# A minibinder against the putative deoxyribonuclease YjjV

The target was YjjV from Bacillota, possibly one domain of it: MHCHVDLMKSMEEFSKAALEKRINLLTMTTTPKAYEVEKKKLTGFTNVQVALGLHPQLVFDRIHELALVEKYIHSTRFVGEIGLDFNKQFYHSKERQIDVFSQIIGWCQRSPMKIISIHSVRSDKSVLDILEKYDCTKHNNCILHWYSGTLKQLDRAIELGCFFSVNEYMLNSPNGRSIIQKVPVDRLLLESDAPFISDIKTVEKLKRSLTHCLNELNLIKGNEVSRLIFETSRRLLEIYL

The starting design was a 70-residue minibinder: MPRRLTIAERAKEFGRLSPEERRRFLNAVLEAAADDYGDGSFIVLRVEPNPDSDDDDDIAFISVEVFPNS

Modelled complex:
């Protein structure tokens, strides 16, 4: 089977360029095979960490890779993307997703001090039930990526001590703004979907989008929130790097 | 308001970029981090298998986060 050489070369080139500029990288995988490949290829770069993931949207097709998660989970501090997606397209695999997510969270309980990025779509209660069952948030930093659940389950997630990574799409919806309003500032993180076009206008679009998101967050949460968000992100990543 | 794309759909859009376009995208991200956030900043990349490839080792990027240091 032929490997796509250009993509792999770009990752190594990017890692080298980031190291030369003193920039740290965290690559968050969606499959255990991608973790295994990336870890082997990038092991020589001191500025690079790889997160171990098995995304719920891929569980039906990739559940056989769960053995790779078990193999590597105790040697990485970064876990993600994992979680549950009960949207109609992925609902057929609900029970497999729950089984996989529960096993991974159980392993994190036995090997704590992790940063865990969690995908949840139409599954807020089920995610929190499993996190609570294993006391996961007491021994790990659990990040709910792009939370889209109810405000009732949001209150529960806040009480459990979850972090929330929010994006520009949440700022563009009334429900997303309501979620952002309720999240404590010290639990708030920023994420961004970067454009896929790599020209000068793409760079300007990325910078404008990030600036817009930070300005809107300052309006919703108060001045200084952008600095506090970045301090939170830095502390989480530095503690585990 | 656009619907939330699946990770496979996002990876497919990235996979349609030429090698040169991918390098320009990654360079733009790195330049933004270096110029606006400085030394010790973090870039977080979310990756998955390329859906247009039968090679599990062929991966694509689906999102990027940038964090300043200090």
């Amino acid at each position: 089977m032929h490997c796509h050489v250009d993509l792999m070369k770009s990752m190594e080139e990017f890692s080298k360029a980031a190291l030369e500029k003193r920039i740290n990288l965290l690559t968050m995988t969606t499959t255990p095979k991608a973790y295994e490949v990336e870890k082997k290829k990038l092991t020589g770069f001191t500025n690079v960490q790889v997160a171990l993931g098995l995304h719920p949207q891929l569980v039906f097709d990739r559940i056989h890779e769960l053995a790779l998660v078990e193999k590597y989970i105790h040697s990485t501090r970064f876990v993600g993307e994992i979680g549950l997606d009960f949207n109609k397209q992925f609902y057929h695999s609900k029970e497999r997703q729950i089984d996989v997510f529960s096993q991974i969270i159980g392993w994190c309980q036995r090997s704590p001090m992790k940063i865990i990025s969690i995908h949840s779509v139409r599954s807020d209660k089920s995610v929190l039930d499993i996190l609570e069952k294993y006391d996961c948030t007491k021994h790990n930093n659990c990040i709910l990526h792009w939370y889209s659940g109810t405000l009732k389950q949001l209150d529960r997630a806040i009480e459990l001590g979850c972090f929330f990574s929010v994006n520009e799409y949440m700022l563009n919806s009334p429900n997303g703004r309501s979620i952002i309003q309720k999240v404590p500032v010290d639990r708030l993180l920023l994420e961004s979907d970067a454009p896929f076009i790599s020209d000068i206008k793409t760079v300007e679009k990325l910078k404008r989008s990030l600036t817009h998101c930070l300005n809107e967050l300052n309006l919703i949460k108060g001045n200084e929130v952008s600095r506090l968000i970045f301090e939170t992100s830095r502390r989480l990543l530095e503690i585990y790097l | 308001m656009p619907r939330r794309l699946t990770i496979a759909e996002r990876a497919k859009e990235f996979g349609r970029l030429s090698p040169e376009e991918r390098r320009r995208f990654l360079n733009a991200v790195l330049e933004a981090a270096a110029d606006d956030y400085g030394d010790g900043s973090f870039i977080v990349l979310r990756v998955e298998p390329n859906p247009d490839s039968d090679d599990d080792d062929d991966i694509a990027f689906i999102s990027v986060e940038v964090f300043p240091n200090s």

All structures and outcomes here were computed, and none was measured experimentally.

The binder had two helices and two strands. Its first strand paired with the target's backbone, through hydrogen bonds from binder Ile43, Leu45 and Val47 to target Asn24, Leu26, Met28 and Thr30. Its second helix placed Leu30 among target Phe14, Ala17, Ala18, Lys21 and Ile23. On its first helix, Ile7 rested against target Thr30, His55, Gln57 and Leu58, and Arg10 formed a salt bridge with target Asp193.

Each trial applied script-chosen swaps to the best binder so far, called the template.

## Trial 1: A32L/F42M

With A32L/F42M in place, the binder was predicted to bind better, and it became the template. On the second helix, Leu32 reached target Val203 and Leu206 as well as Lys207, which alanine had already touched. On the first strand, Met42 kept phenylalanine's partners and added target Leu25 and Leu26. Broader hydrophobic packing plausibly helped, though neither swap was tested alone.

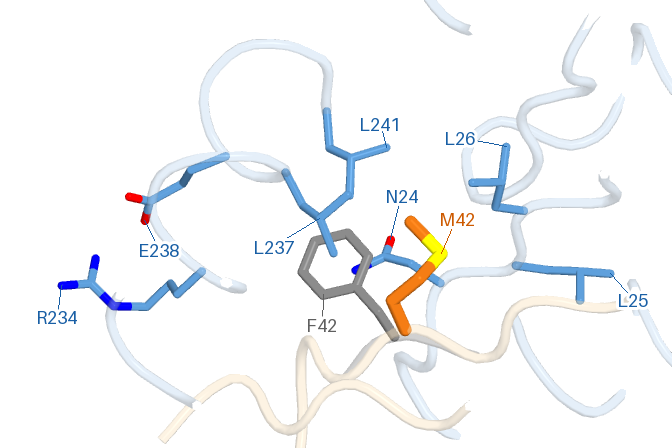
F42M is shown near target Asn24, Leu25, Leu26, Leu237 and Leu241, with the old side chain gray, the new one orange and target residues blue. Here and below, any dashes link polar atoms that lie close in one sampled model; the text counts only contacts that most of the models share.

## Trial 2: Y37F/M42F

The Y37F/M42F variant was modelled as about equal in strength to the template, which was kept. Binder Phe37, on the second helix, settled against target Leu210, which tyrosine had only grazed, while restoring Phe42 gave up target Leu25 and Leu26. These changes may have cancelled, or each may have mattered little.

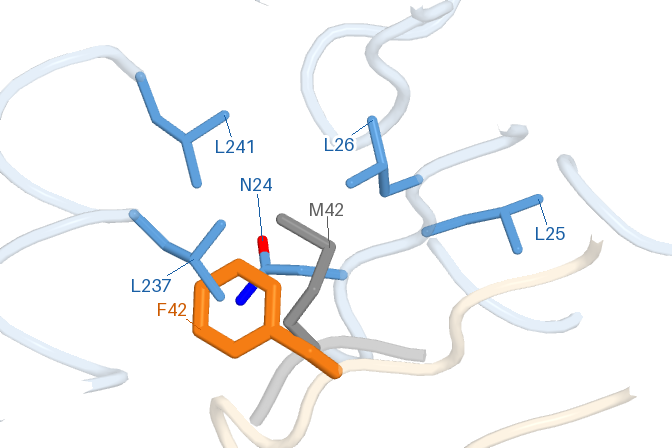
M42F is shown among target Asn24, Leu25, Leu26, Leu237 and Leu241.

## Trial 3: L30V/D39N/A60V

Under L30V/D39N/A60V, predicted affinity moved downward. The shorter Val30 no longer reached target Ala17 or Ile23, and neutral Asn39 lost the loop's salt bridge to target Arg22. Binder position 60 only brushed target Leu7, before and after. Reduced packing and the missing charge pair were both plausible causes.

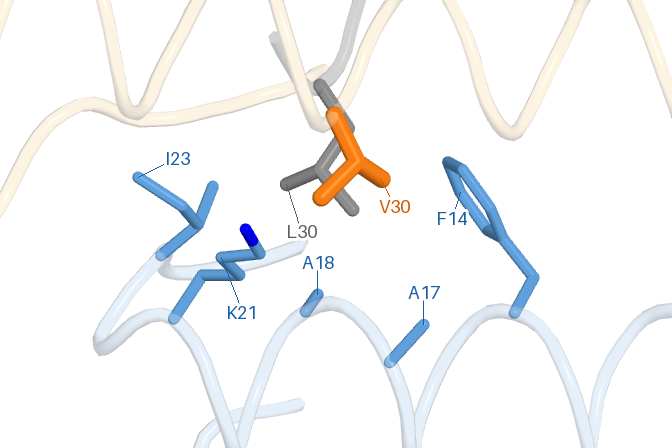
L30V is shown with target Phe14, Ala17, Ala18, Lys21 and Ile23.

## Trial 4: L30Q/A34E

As a variant of the template, L30Q/A34E was predicted to be a weaker binder. Gln30 lost target Lys21 and Ile23. One helical turn along, Glu34 gained a salt bridge to target Lys21 but also let go of Ile23. The charge pair apparently could not make up for placing polar groups on a largely hydrophobic patch.

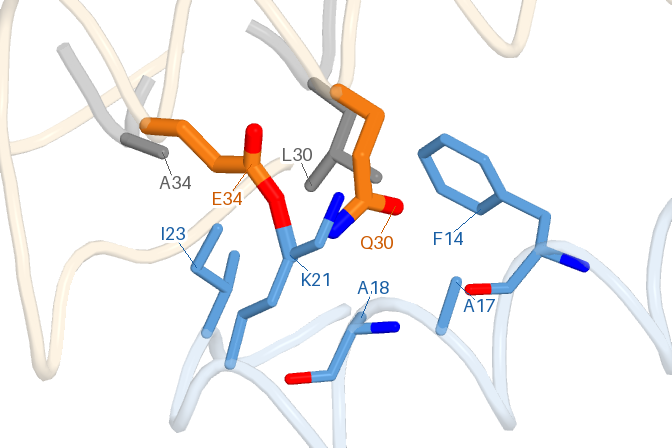
L30Q/A34E is shown beside target Phe14, Ala17, Ala18, Lys21 and Ile23.

## Trial 5: R22K/F61Y

The R22K/F61Y swaps were roughly neutral for computed affinity and were not kept. Binder Arg22 had only skimmed target Cys3, and lysine found no steady partner. On the second strand, Tyr61 lay against target Leu7 and Met11 as phenylalanine had, suggesting that either aromatic ring served.

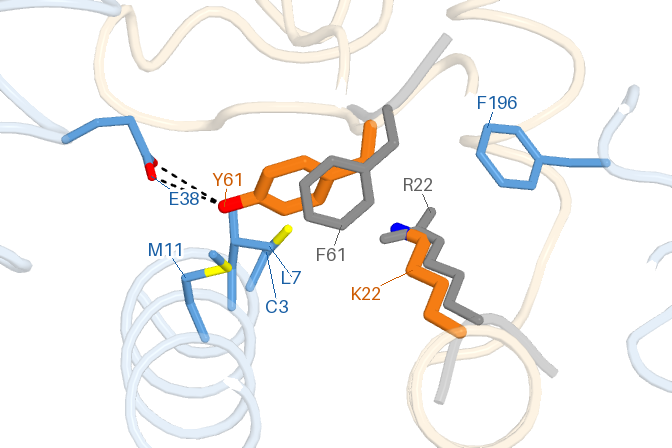
R22K/F61Y is shown near target Cys3, Leu7 and Met11.

## Trial 6: S41P/D58L

In terms of predicted binding, S41P/D58L was a step backward from the template. Both swaps lay in loops. Pro41 kept the backbone hydrogen bond to target Asn24 and added contact with Ile23. Leu58 met target Leu7 and Ala34 but lacked aspartate's hydrogen bond to the backbone of target His4. That loss, or proline's rigidity, may have outweighed the new packing.

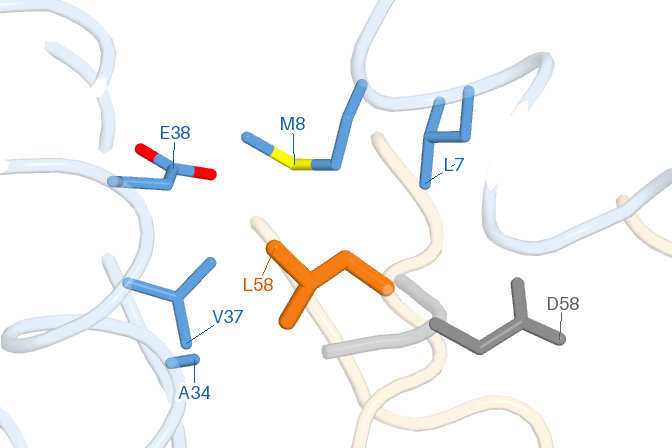
D58L is shown near target Leu7 and Ala34, with the old binder laid onto the new pose.

## Trial 7: L30F/I43N

With L30F/I43N in place, the binder was expected to bind far worse. No reliable placement emerged, so new contacts could not be read. In the template, Leu30 had fitted the patch around target Phe14, and Ile43 had leaned on target Ile23 and Leu25. Phenylalanine may have crowded the first site, while asparagine may have been too polar for the second.

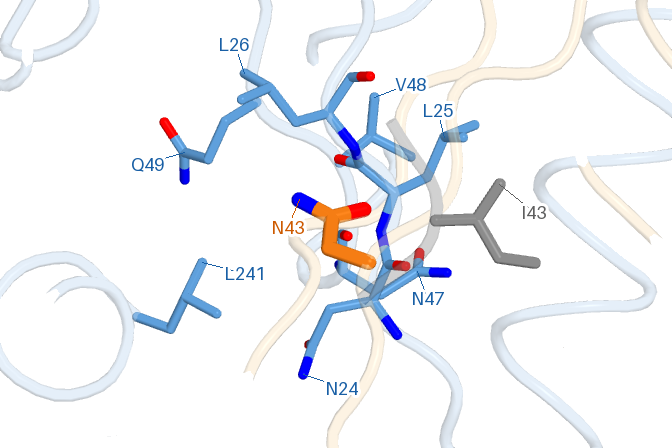
I43N is shown near target Asn24, Leu25 and Leu26, with the variant laid onto the template's pose.

## Trial 8: P2F/T6Y

The P2F/T6Y variant, built from the template, was predicted to be much the weaker binder. In the binder's opening loop, Pro2 had touched target Tyr169 and Thr6 had touched target Phe90. Large rings may not have fitted there, but the variant's position was too uncertain for contacts to support that explanation.

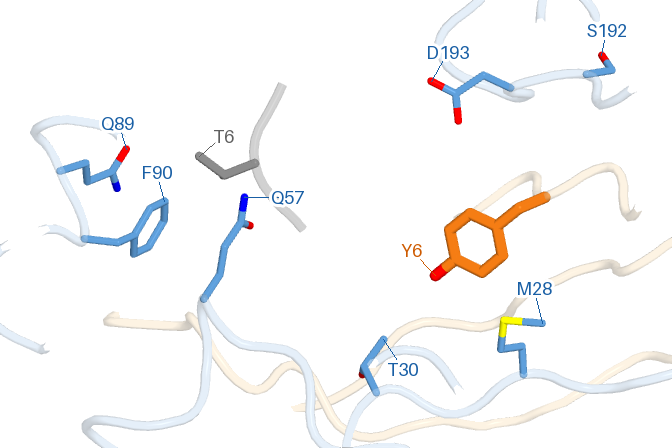
T6Y is shown near target Gln89 and Phe90, with the variant laid onto the template's pose.

## Trial 9: K12R/I62V

Under K12R/I62V, modelled affinity hardly moved, and the template stayed. Binder position 12, on the first helix, had no lasting contact with either side chain. On the second strand, Ile62 had grazed target Thr30 and the stretch from Asp193 to Phe196. Valine lost those faint contacts, apparently at little cost.

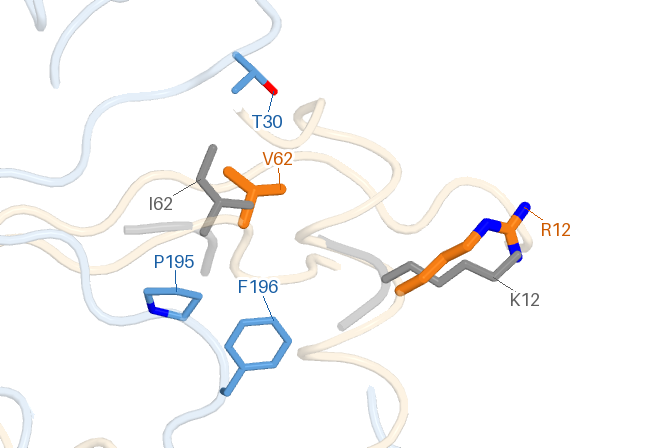
K12R/I62V is shown with target Thr30, Pro195 and Phe196.

## Trial 10: R22A/I59V

As a variant of the template, R22A/I59V was predicted to be about equally effective and was not adopted. Ala22, on the second helix, picked up target Val5. Val59, on the second strand, kept target Met8 but lost isoleucine's contacts with Leu7 and Glu38. Gains and losses may have balanced.

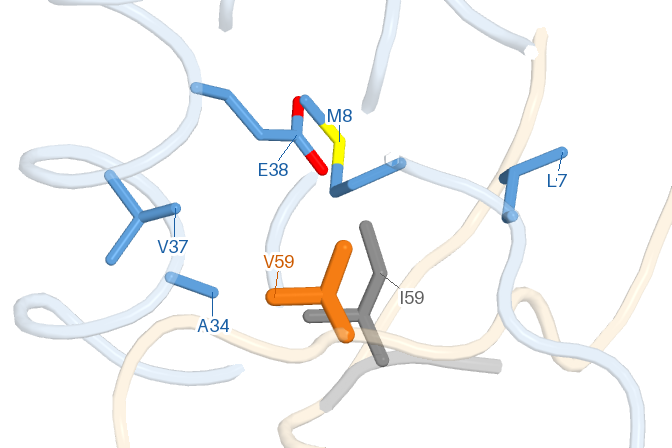
I59V is shown near target Leu7, Met8 and Glu38.

## Trial 11: E9F/V64D

The E9F/V64D swaps reduced predicted affinity, and the binder shifted on the target. Binder Val64 had shared a backbone hydrogen bond with target Ala194, whereas Asp64 formed a salt bridge with target Arg62. Phe9, replacing a glutamate with no steady partner, only brushed target Phe196. Binder Arg4 lost its hold on target Val121 and Trp146, so the rearrangement seemed to cost more than it returned.

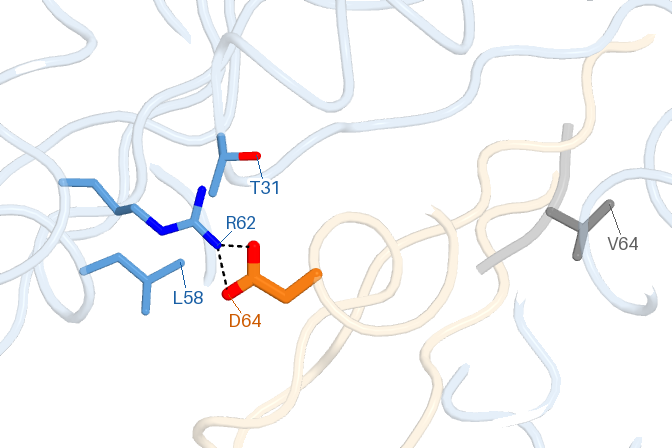
V64D is shown near target Thr31, Leu58 and Arg62, with the old binder laid onto the new pose.

## Trial 12: M42W/S63G

In terms of computed binding, M42W/S63G was an improvement, and it became the template. Trp42 touched the same target residues as methionine, while Gly63, on the second strand, gave up serine's contact with target Asp193. The larger ring may have covered its leucine-rich site more fully, but the contacts alone did not explain the gain or show which swap supplied it.

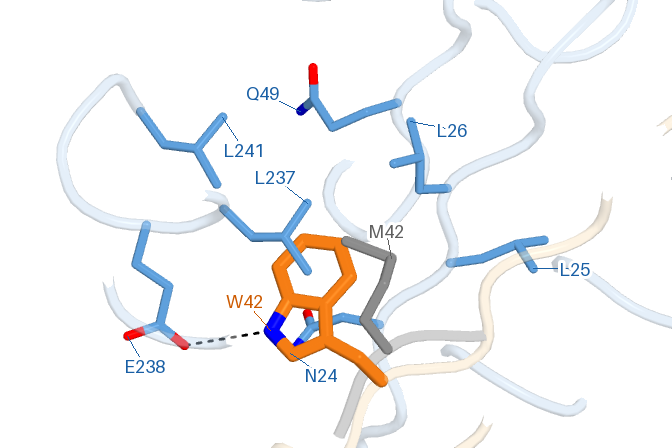
M42W is shown among target Asn24, Leu25, Leu26, Leu237 and Leu241.

## Trial 13: R23Q/E48A/I59L

With R23Q/E48A/I59L in place, the binder was predicted to bind far better, and all three swaps entered the template. On the second helix, Gln23 hydrogen-bonded to target Ser10, which arginine had only grazed. On the first strand, Ala48 surrendered glutamate's hydrogen bond to target Thr30. Leu59 exchanged target Met8 for Ala34 while keeping Glu38.

Nearby, binder Pro49 gained target Leu58, and binder Asp56 formed a salt bridge with target Arg62. The region between the strands may have seated better, though no single swap could be credited.

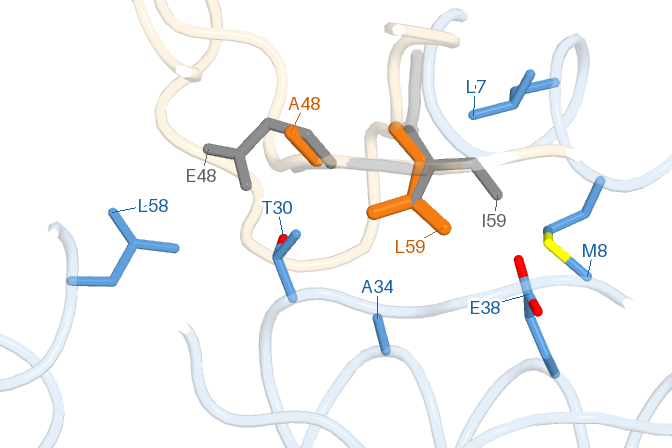
E48A/I59L is shown near target Met8, Thr30, Ala34, Glu38 and Leu58.

## Trial 14: Y37F/S70N

The Y37F/S70N variant was modelled as neither clearly stronger nor weaker, leaving the template unchanged. Phe37 lost contact with target Leu210, the reverse of trial 2, which suggested that this contact counted for little. The binder's terminal residue only skimmed target Arg234, whether serine or asparagine.

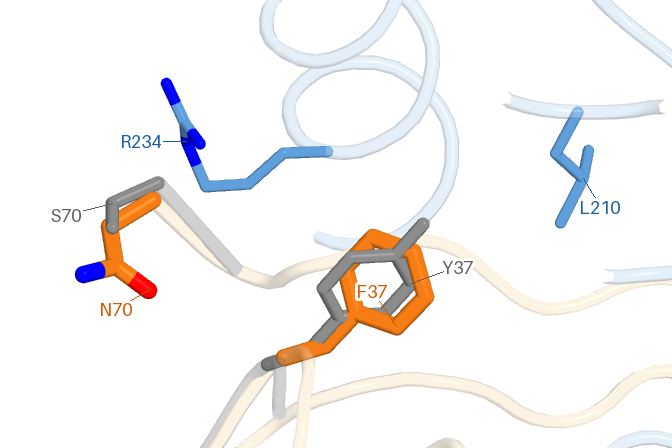
Y37F/S70N is shown with target Leu210 and Arg234.

## Trial 15: L30V/A33R/D56E

Under L30V/A33R/D56E, predicted affinity moved sharply downward. Val30 lost target Ala18 and Ile23, while Arg33 kept alanine's contact with target Ile23 but brought bulk and charge beside it. In the loop, Glu56 traded the salt bridge with target Arg62 for a backbone hydrogen bond and left target Lys33. Poorer helix packing and a looser loop could both have contributed.

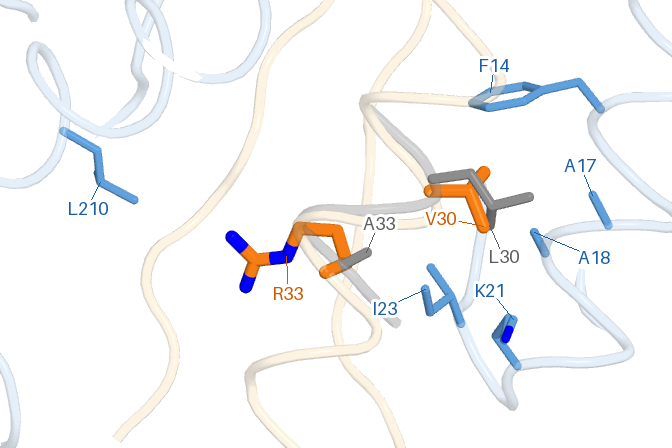
L30V/A33R is shown near target Phe14, Ala17, Ala18, Lys21 and Ile23.

## Trial 16: I62V/S70N

As a variant of the template, I62V/S70N was expected to bind about equally well and was not kept. Binder position 62 exchanged faint contacts with target Thr30 and Ala194 for faint ones with Asp193 and Phe196, and position 70 still grazed target Arg234. Both positions again appeared peripheral.

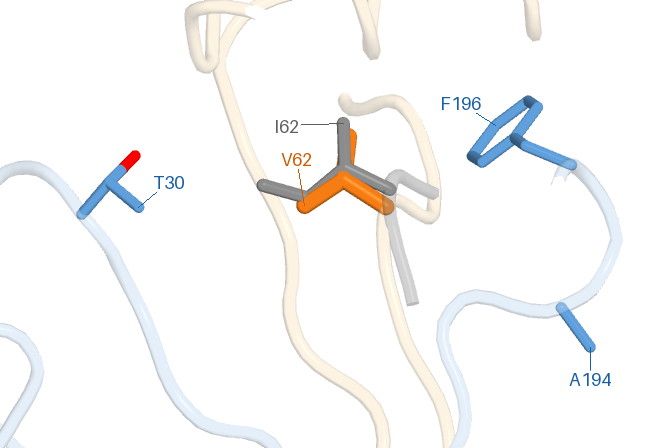
I62V is shown near target Thr30, Ala194 and Phe196.

## The resulting design

The best design came from trial 13 and was predicted to bind far better than the start. It carried R23Q/A32L/F42W/E48A/I59L/S63G: MPRRLTIAERAKEFGRLSPEERQRFLNAVLELAADDYGDGSWIVLRVAPNPDSDDDDDLAFIGVEVFPNS

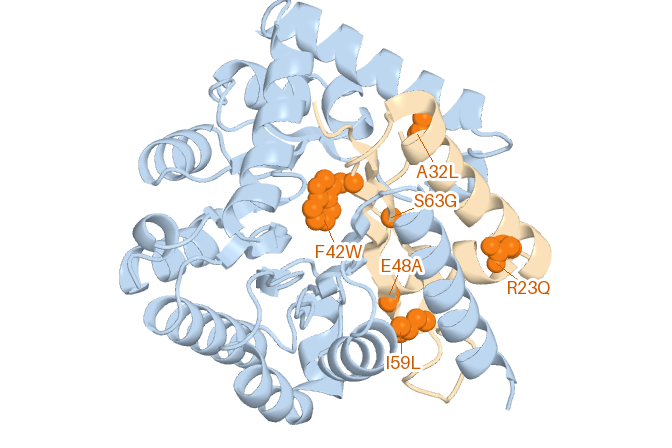
The final complex is shown with the target pale blue, the binder pale orange and side chains that differ from the start as orange spheres.

## What this target wants from a binder

The predictions favored a binder strand paired with target Asn24 through Thr30, carrying hydrophobic Ile43, Leu45 and Val47, with a large nonpolar residue such as Trp42 facing the target's leucines. On the second helix, they favored Leu30 against the target's Phe14 patch and Leu32 against target Val203 and Leu206. Binder Gln23, able to hydrogen-bond to target Ser10, was favored together with a small Ala48 and an aliphatic Leu59. In the best model, binder Arg10 and Arg46 paired with target Asp193 and Glu81, while binder Asp36, Asp39 and Asp56 paired with target Lys207, Arg22 and Arg62.

The modelled binder tolerated the swaps tried at positions 12, 22, 37, 61, 62 and 70. Every variant that replaced its Leu30 fared worse. The predictions also disfavored variants with a polar residue at binder position 43, large rings at 2 and 6, a negative charge at 64, or the loss of loop aspartates 39, 56 or 58. Because swaps came in groups, each of these warnings remained an inference.